Mutating a nanobody against an Immunity 53 family protein

The starting design is a 121-residue nanobody that lies across the helices of an Immunity 53 family protein from Fibrella and reaches a neighbouring patch of strands. The target sequence may be a single domain of that protein. Nothing is measured in the laboratory: every structure and outcome here is computed.

Target: MNELQSTLQWISDWFKVNCDGDWEHENQIMIQTISNPGWLLTVDLSDTTLENIEREETFDNSETDWYFYTISEKKFTGSGDLSKLPSLLYAFQENALLSQE

Starting nanobody: EVQLVESGGGLVQPGGSLRLSCAASGRTFSSYSMGWFRQAPGKGRELVASIFASTGGIYYPDSVEGRFTISRDNAKRMVYLQMNSLRAEDTAVYYCAAVTLRSTSLNSRYWGQGTQVTVSS

Modelled complex:
Amino acid sequence: MNELQSTLQWISDWFKVNCDGDWEHENQIMIQTISNPGWLLTVDLSDTTLENIEREETFDNSETDWYFYTISEKKFTGSGDLSKLPSLLYAFQENALLSQE
Amino acid sequence: EVQLVESGGGLVQPGGSLRLSCAASGRTFSSYSMGWFRQAPGKGRELVASIFASTGGIYYPDSVEGRFTISRDNAKRMVYLQMNSLRAEDTAVYYCAAVTLRSTSLNSRYWGQGTQVTVSS
């Protein structure tokens, strides 16, 4: 299983662990395009072990090589150029894994 | 898959410095994101520095930014935490941690045994 496949499986399992019949009605993972052009990834973190994380990272090398994310107010919000969707997913997973006790 | 051993802890006066080291064993050290955590008595573990394998990005919380520096040497399989301007509230057991993107396990984080840092006059 390649690295991206592993990350997608991890994210699916993470979401599943937080499902309790109610939580998944109000909490989503969303992937969408943005007009830069680029990707936007959001992950709702309320009532998860990650809800109190405060973090951000910015990388801006060029118009076609950039990303930014913040984790605050119980939400991961990340954006990047069209090549960066895997990087945003990796960033979410790495923050989750390094932030859990 | 990876074993971590911390060293460099000890007793130091306020304002002093210590350098913690974390030696890693295992095949794929360069693919691990690394972090330093600390745990004071009666408290949970808190992240004090991290360096991501995917981006090389480095993070510090406000409580230590400007005073602590994380670095890594992939050839020697070492991670370091330089701690300057130490304060009494930095007293804790410090743990090295490693995570990988190549596992689907929700608990794919490896811990060292910890090293005690005591800041006291």

Both chains are numbered sequentially, not by an antibody convention. The binder's S33, in CDR1, and S54, in CDR2, hydrogen bond to the target's helical E94. Elsewhere in CDR2, F52 rests on the same helix, while T55 and Y59 reach the strands. Framework F37 meets target L98. In CDR3, V99 and L101 lie against the E94 helix, T104, S105 and L106 follow the target's N-terminal helix, and R109 holds its C-terminal end. Each mutant is made from the running best, initially this design, and compared with it.

With L106R, predicted binding is weaker. The CDR3 leucine lies against target W10, D13, W14 and V17, a largely hydrophobic stretch of helix, whereas the arginine mutant cannot be placed reliably on the target. A charged group probably suits this surface poorly, even with an aspartate nearby.

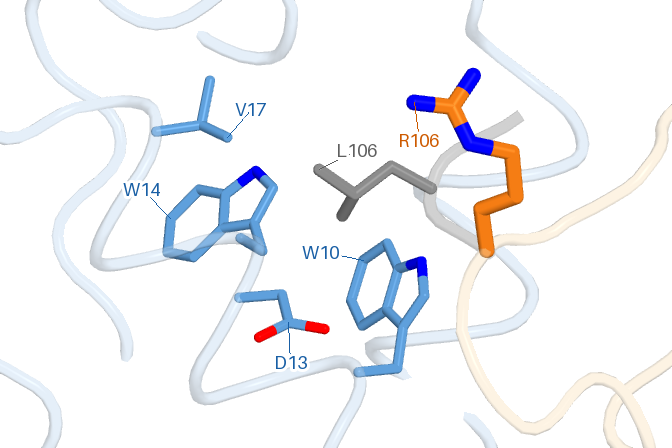
L106R beside target W10, D13, W14 and V17, with the old side chain gray, the new one orange and the target's residues blue. Dashes in these pictures mark polar contacts in a single prediction; a bond that most other predictions lack is treated as absent in the text.

R109K improves the modelled interface and becomes the running best. The CDR3 arginine hydrogen bonds to the backbone of target L97, Q100 and E101 and leans on the last two. Lysine keeps only the bonds to L97 and Q100. Its compact charged tip may suit the carbonyls at the end of the helix, but the contacts alone do not explain the gain.

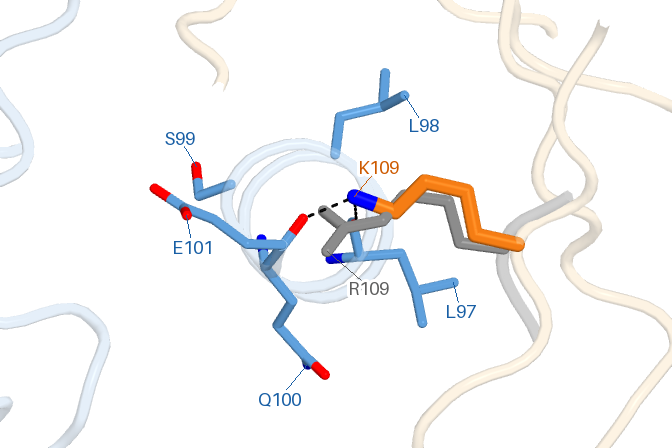
R109K with target residues L97 to E101.

L106P weakens predicted binding. Where leucine covers target W10, D13, W14 and V17, proline only grazes W10, D13 and L97. Proline is nonpolar too, but its ring folds back onto the backbone, so it likely lacks the reach and may also constrain the loop.

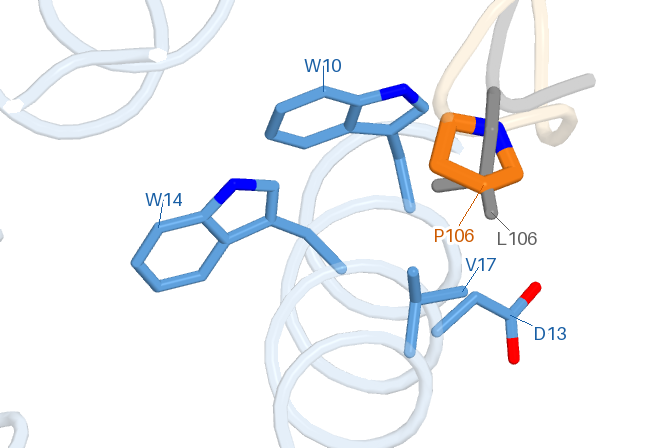
L106P with target W10, D13, W14 and V17.

A53Y+Y59W gives stronger predicted binding, and both CDR2 mutations are carried forward. Tyrosine 53 keeps the alanine's backbone hydrogen bond to target E94 and adds both a hydrogen bond and close contact with target E3. Tryptophan 59 lies against target R55, as the tyrosine did, offering the arginine a broader aromatic face. Either change could help, and this mutant cannot separate them.

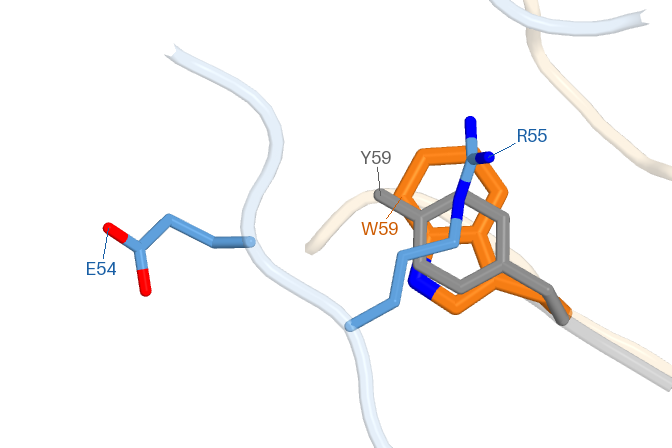
Y59W with target E54 and R55.

The modelled interface deteriorates sharply with T55S. The CDR2 threonine hydrogen bonds to target E57 and sits against Y67, both in strands; with serine, the binder's placement becomes uncertain. Serine retains the hydroxyl, so the missing methyl group probably matters, whether by touching the tyrosine or by steadying the hydroxyl's orientation.

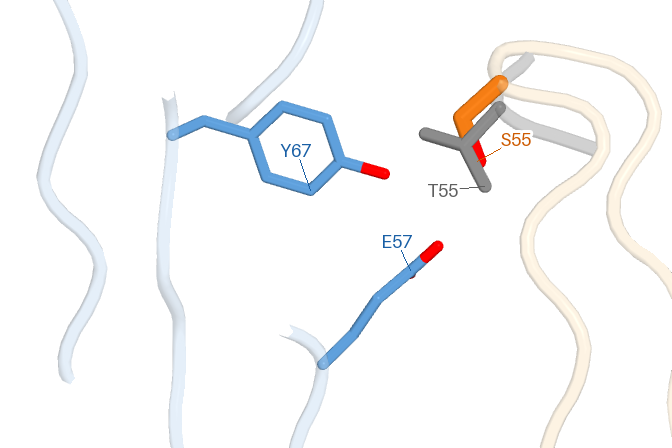
T55S with target E57 and Y67.

T104L makes predicted binding much weaker. In the running best, this CDR3 threonine nestles against target M1, S6 and Q9. The leucine mutant has no dependable bound arrangement, so its contacts cannot be read. Leucine both enlarges the side chain and removes its polarity, beside a rather polar part of the target.

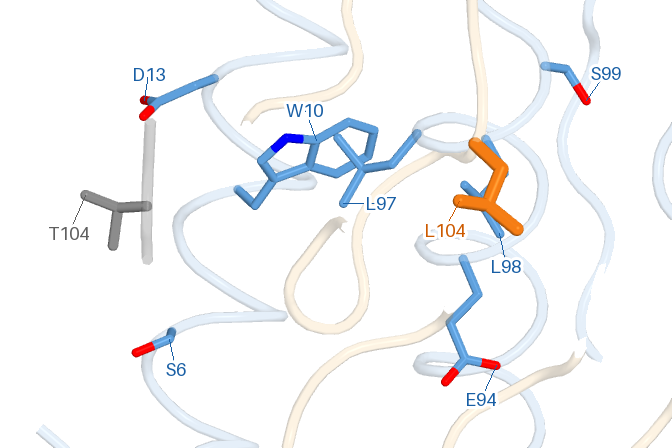
T104L laid onto the earlier design's pose, with target residues including S6, W10, D13 and L97.

For W59E, the modelled interface deteriorates greatly. The glutamate still touches target R55, and pairing it with an arginine might look attractive. However, it also brings negative charge close to target E57, in a segment where R55 is flanked by glutamates. Repulsion and loss of the aromatic face plausibly both contribute.

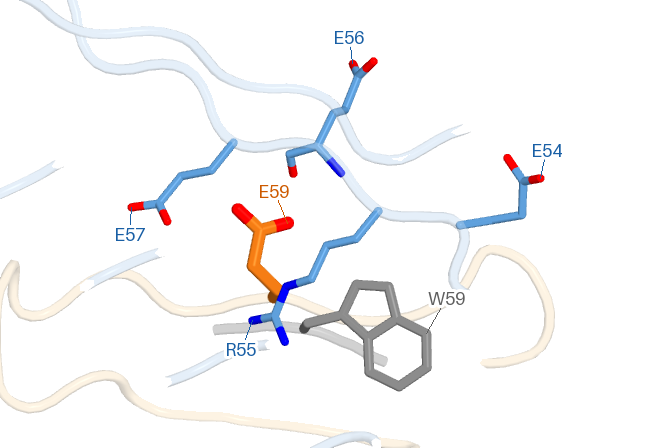
W59E with target E54, R55, E56 and E57.

Predicted binding is weaker with S50N. The CDR2 serine only brushes target L98, while asparagine presses against it. More contact does not help here, perhaps because a polar amide gives up hydrogen bonds to water and receives none from a leucine side chain.

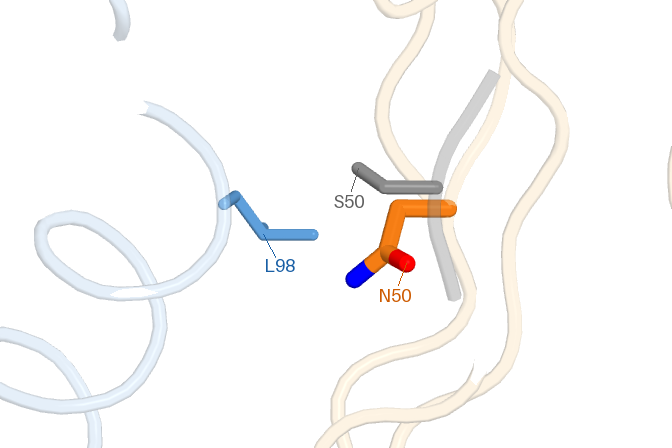
S50N with target L98.

T100S+L101T, in CDR3, causes the modelled interface to deteriorate. Position 100 skims target Q93 and L97 with either side chain. Threonine 101 keeps the leucine's contacts with target Y90, Q93 and E94, adds contact and a hydrogen bond with E3, and bonds through its backbone to T7. These additions do not explain the decline. Losing leucine's nonpolar bulk may outweigh them, although T100S could also be responsible.

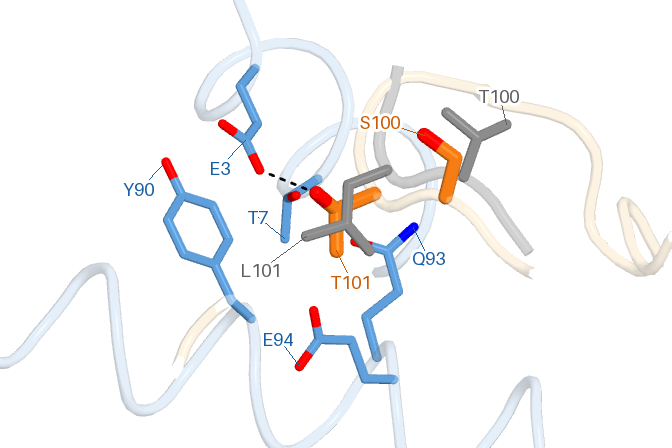
L101T and T100S with target E3, T7, Y90, Q93 and E94.

L101K leaves predicted binding far weaker. The leucine's fit against target Y90, Q93 and E94 gives way to a complex too uncertain to interpret. Despite the nearby glutamates, the site seems to prefer a branched hydrophobic group to a charge, a reading that also fits the threonine mutant.

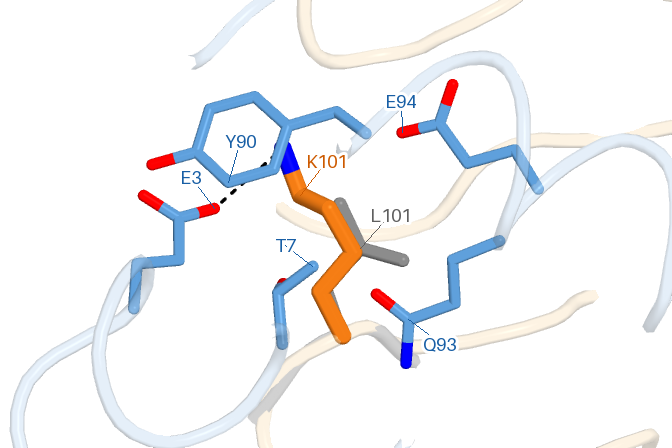
L101K with target E3, T7, Y90, Q93 and E94.

With T104V, the modelled interface deteriorates markedly. Threonine touches target M1, S6 and Q9, but the valine mutant finds no reliable position. Valine has almost the same shape, with a methyl in place of the hydroxyl. Size alone therefore cannot account for both this and the leucine result, and the hydroxyl probably contributes.

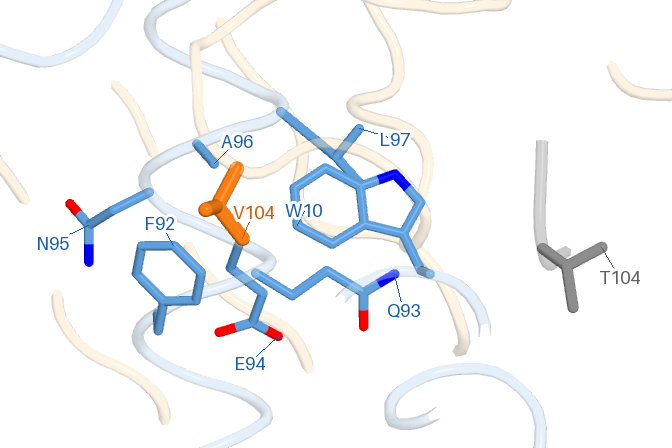
T104V laid onto the earlier design's pose, with target W10 and F92 to L97.

L106A greatly weakens predicted binding. Alanine makes no consistent contact in place of leucine's hold on target W10, D13, W14 and V17, and the binder's neighbouring S105 loses its backbone hydrogen bond to W10. Together with arginine and proline, this suggests that position 106 needs both hydrophobicity and length to anchor this part of CDR3.

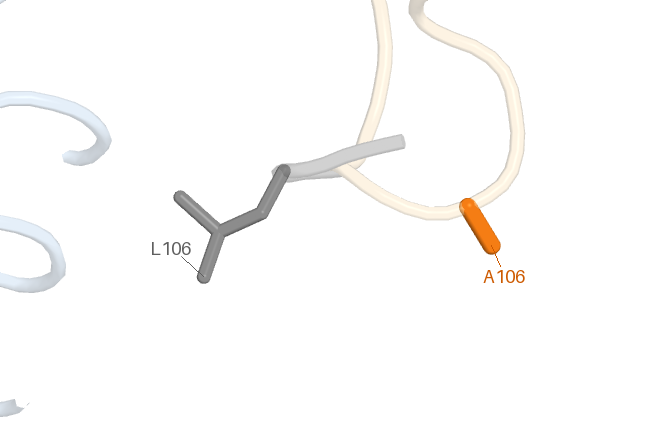
L106A, with the old binder laid onto the new pose and no target residue close enough to be drawn.

F52Y+T104S gives much weaker predicted binding. Tyrosine 52 meets target E94, N95 and L98 just as phenylalanine does. Serine 104 loses the threonine's contacts with target M1, S6 and Q9 and makes only glancing contact with W10. The visible loss is at 104, hinting that a hydroxyl alone is insufficient there, but the extra hydroxyl at 52 may carry its own cost.

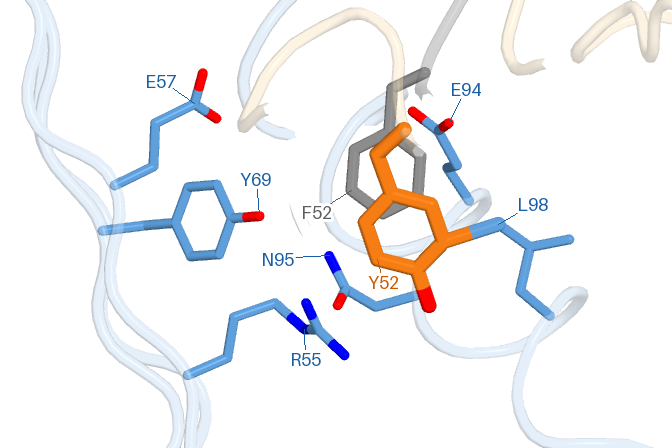
F52Y with target R55, E57, Y69, E94, N95 and L98.

The modelled interface deteriorates with Y53A+T104A. Alanine 53 retains the backbone hydrogen bond to target E94 but gives up the tyrosine's hold on E3. Alanine 104 still touches target Q9, no longer meets M1, and forms a backbone hydrogen bond to S6, as does the binder's S103. The new bonds apparently fail to compensate, though the loss cannot be assigned to either mutation.

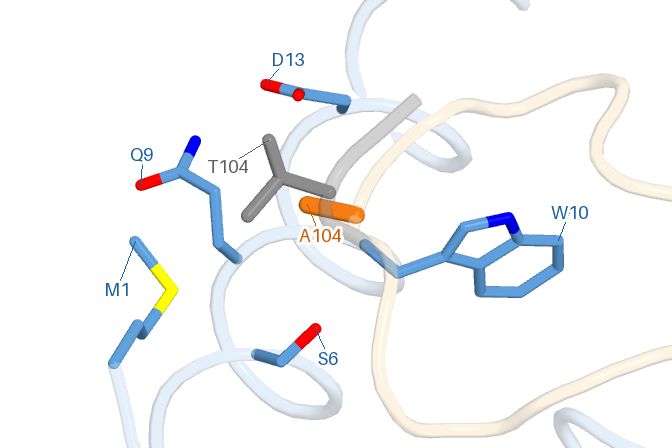
T104A with target M1, S6, Q9, W10 and D13.

F52L strengthens predicted binding and gives a new running best. Phenylalanine rests on target E94, N95 and L98, whereas leucine settles against A91 and E94. The binder's W59 also gains contact with target E54. A smaller, more flexible hydrophobic side chain may let CDR2 seat more comfortably against the helix.

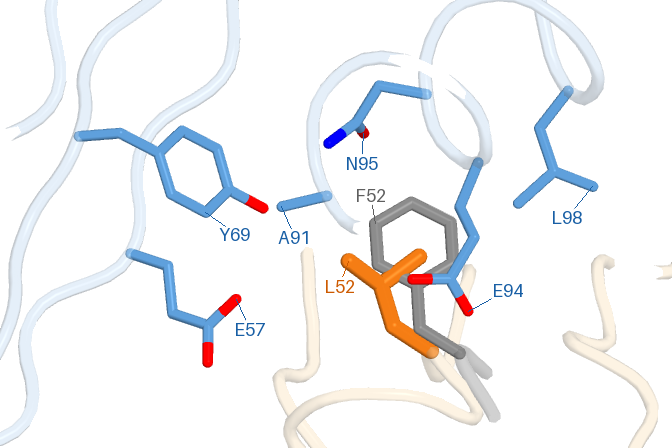
F52L with target E57, Y69, A91, E94, N95 and L98.

S33T improves the modelled interface and is kept. The CDR1 threonine preserves serine's hydrogen bond and contact with target E94 and also reaches L98. The binder's K109 now touches L98 and bonds to its backbone, while W59 loses contact with target E54. The added methyl plausibly supplies nonpolar contact without sacrificing the hydroxyl.

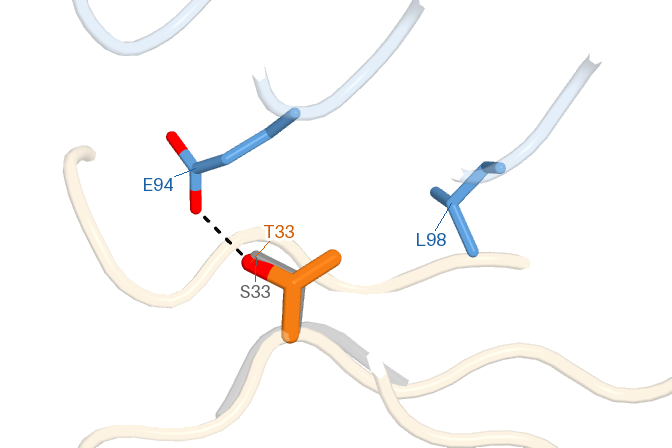
S33T with target E94 and L98.

Predicted binding becomes far weaker with K109Y. Lysine hydrogen bonds to the backbone of target L98 and Q100 and lies along L98; tyrosine merely rests against Q100. The binder's T104 gains contact with target S6, which does not rescue the mutant. Both lysine and the original arginine offer a positive hydrogen bond donor to the end of the helix, and tyrosine appears unable to fill that role.

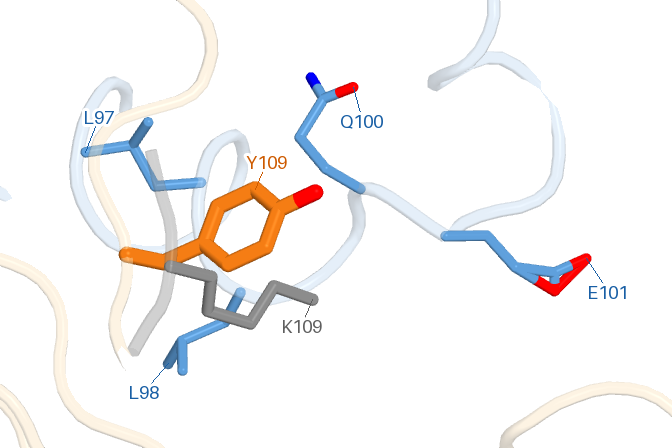
K109Y with target L97, L98, Q100 and E101.

Y53W+T104Y weakens predicted binding. Tryptophan 53 keeps the backbone bond to target E94 and the contact with E3, and it reaches Y90, but the hydrogen bond to E3 is gone. Tyrosine 104 touches target M1 in place of the threonine's contact with Q9. Either change could be costly, and since this decline is milder than with valine or leucine, there is no simple size rule at 104.

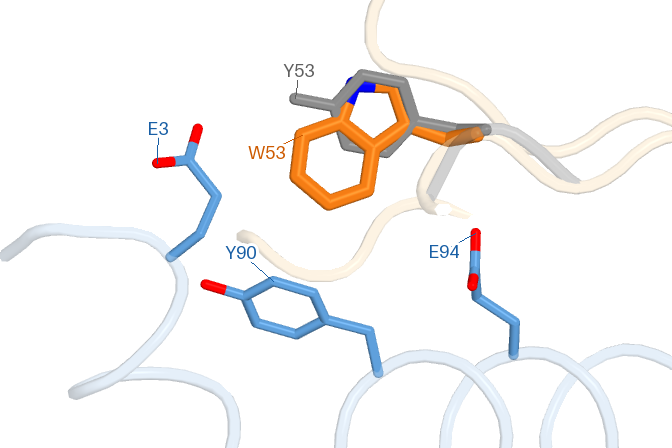
Y53W with target E3, Y90 and E94.

The best design overall is S33T+F52L+A53Y+Y59W+R109K. Its predicted binding is far stronger than that of the start, and its interface is modelled with confidence. It also shows a salt bridge from the binder's unchanged R102 to target E3, and a backbone hydrogen bond from L101 to target S6.

Final nanobody: EVQLVESGGGLVQPGGSLRLSCAASGRTFSSYTMGWFRQAPGKGRELVASILYSTGGIWYPDSVEGRFTISRDNAKRMVYLQMNSLRAEDTAVYYCAAVTLRSTSLNSKYWGQGTQVTVSS

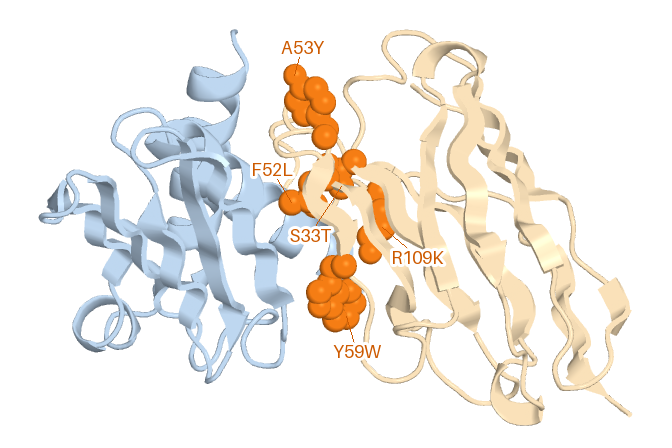
The whole final complex, with the target pale blue, the binder pale orange and the side chains that differ from the start as orange spheres.

Against this target, the predictions favor well-fitted hydrophobic side chains on the helices: leucine at binder position 106 for target W10, W14 and V17, leucine at 101 beside Y90, and leucine over phenylalanine at 52 near A91. Binder F37 and V99 cover target L98, although neither is varied. Target E94 is the polar centre, receiving hydrogen bonds from binder positions 33, 53 and 54.

The predictions also favor threonine, with its hydroxyl and methyl together, at binder position 33 between target E94 and L98, at 55 beside E57 and Y67, and at 104 beside Q9. Lysine is preferred at 109 for the target's C-terminal backbone. Tyrosine at 53, facing target E3, and tryptophan at 59, facing R55, are supported as a pair. The changes to avoid are charge at binder positions 101 and 106, a short side chain at 106, an acid at 59, an amide at 50, tyrosine at 109, serine at 55 and purely nonpolar replacements at 104. Added contacts alone are a poor guide; what seems to count is matching each side chain to the surface it meets.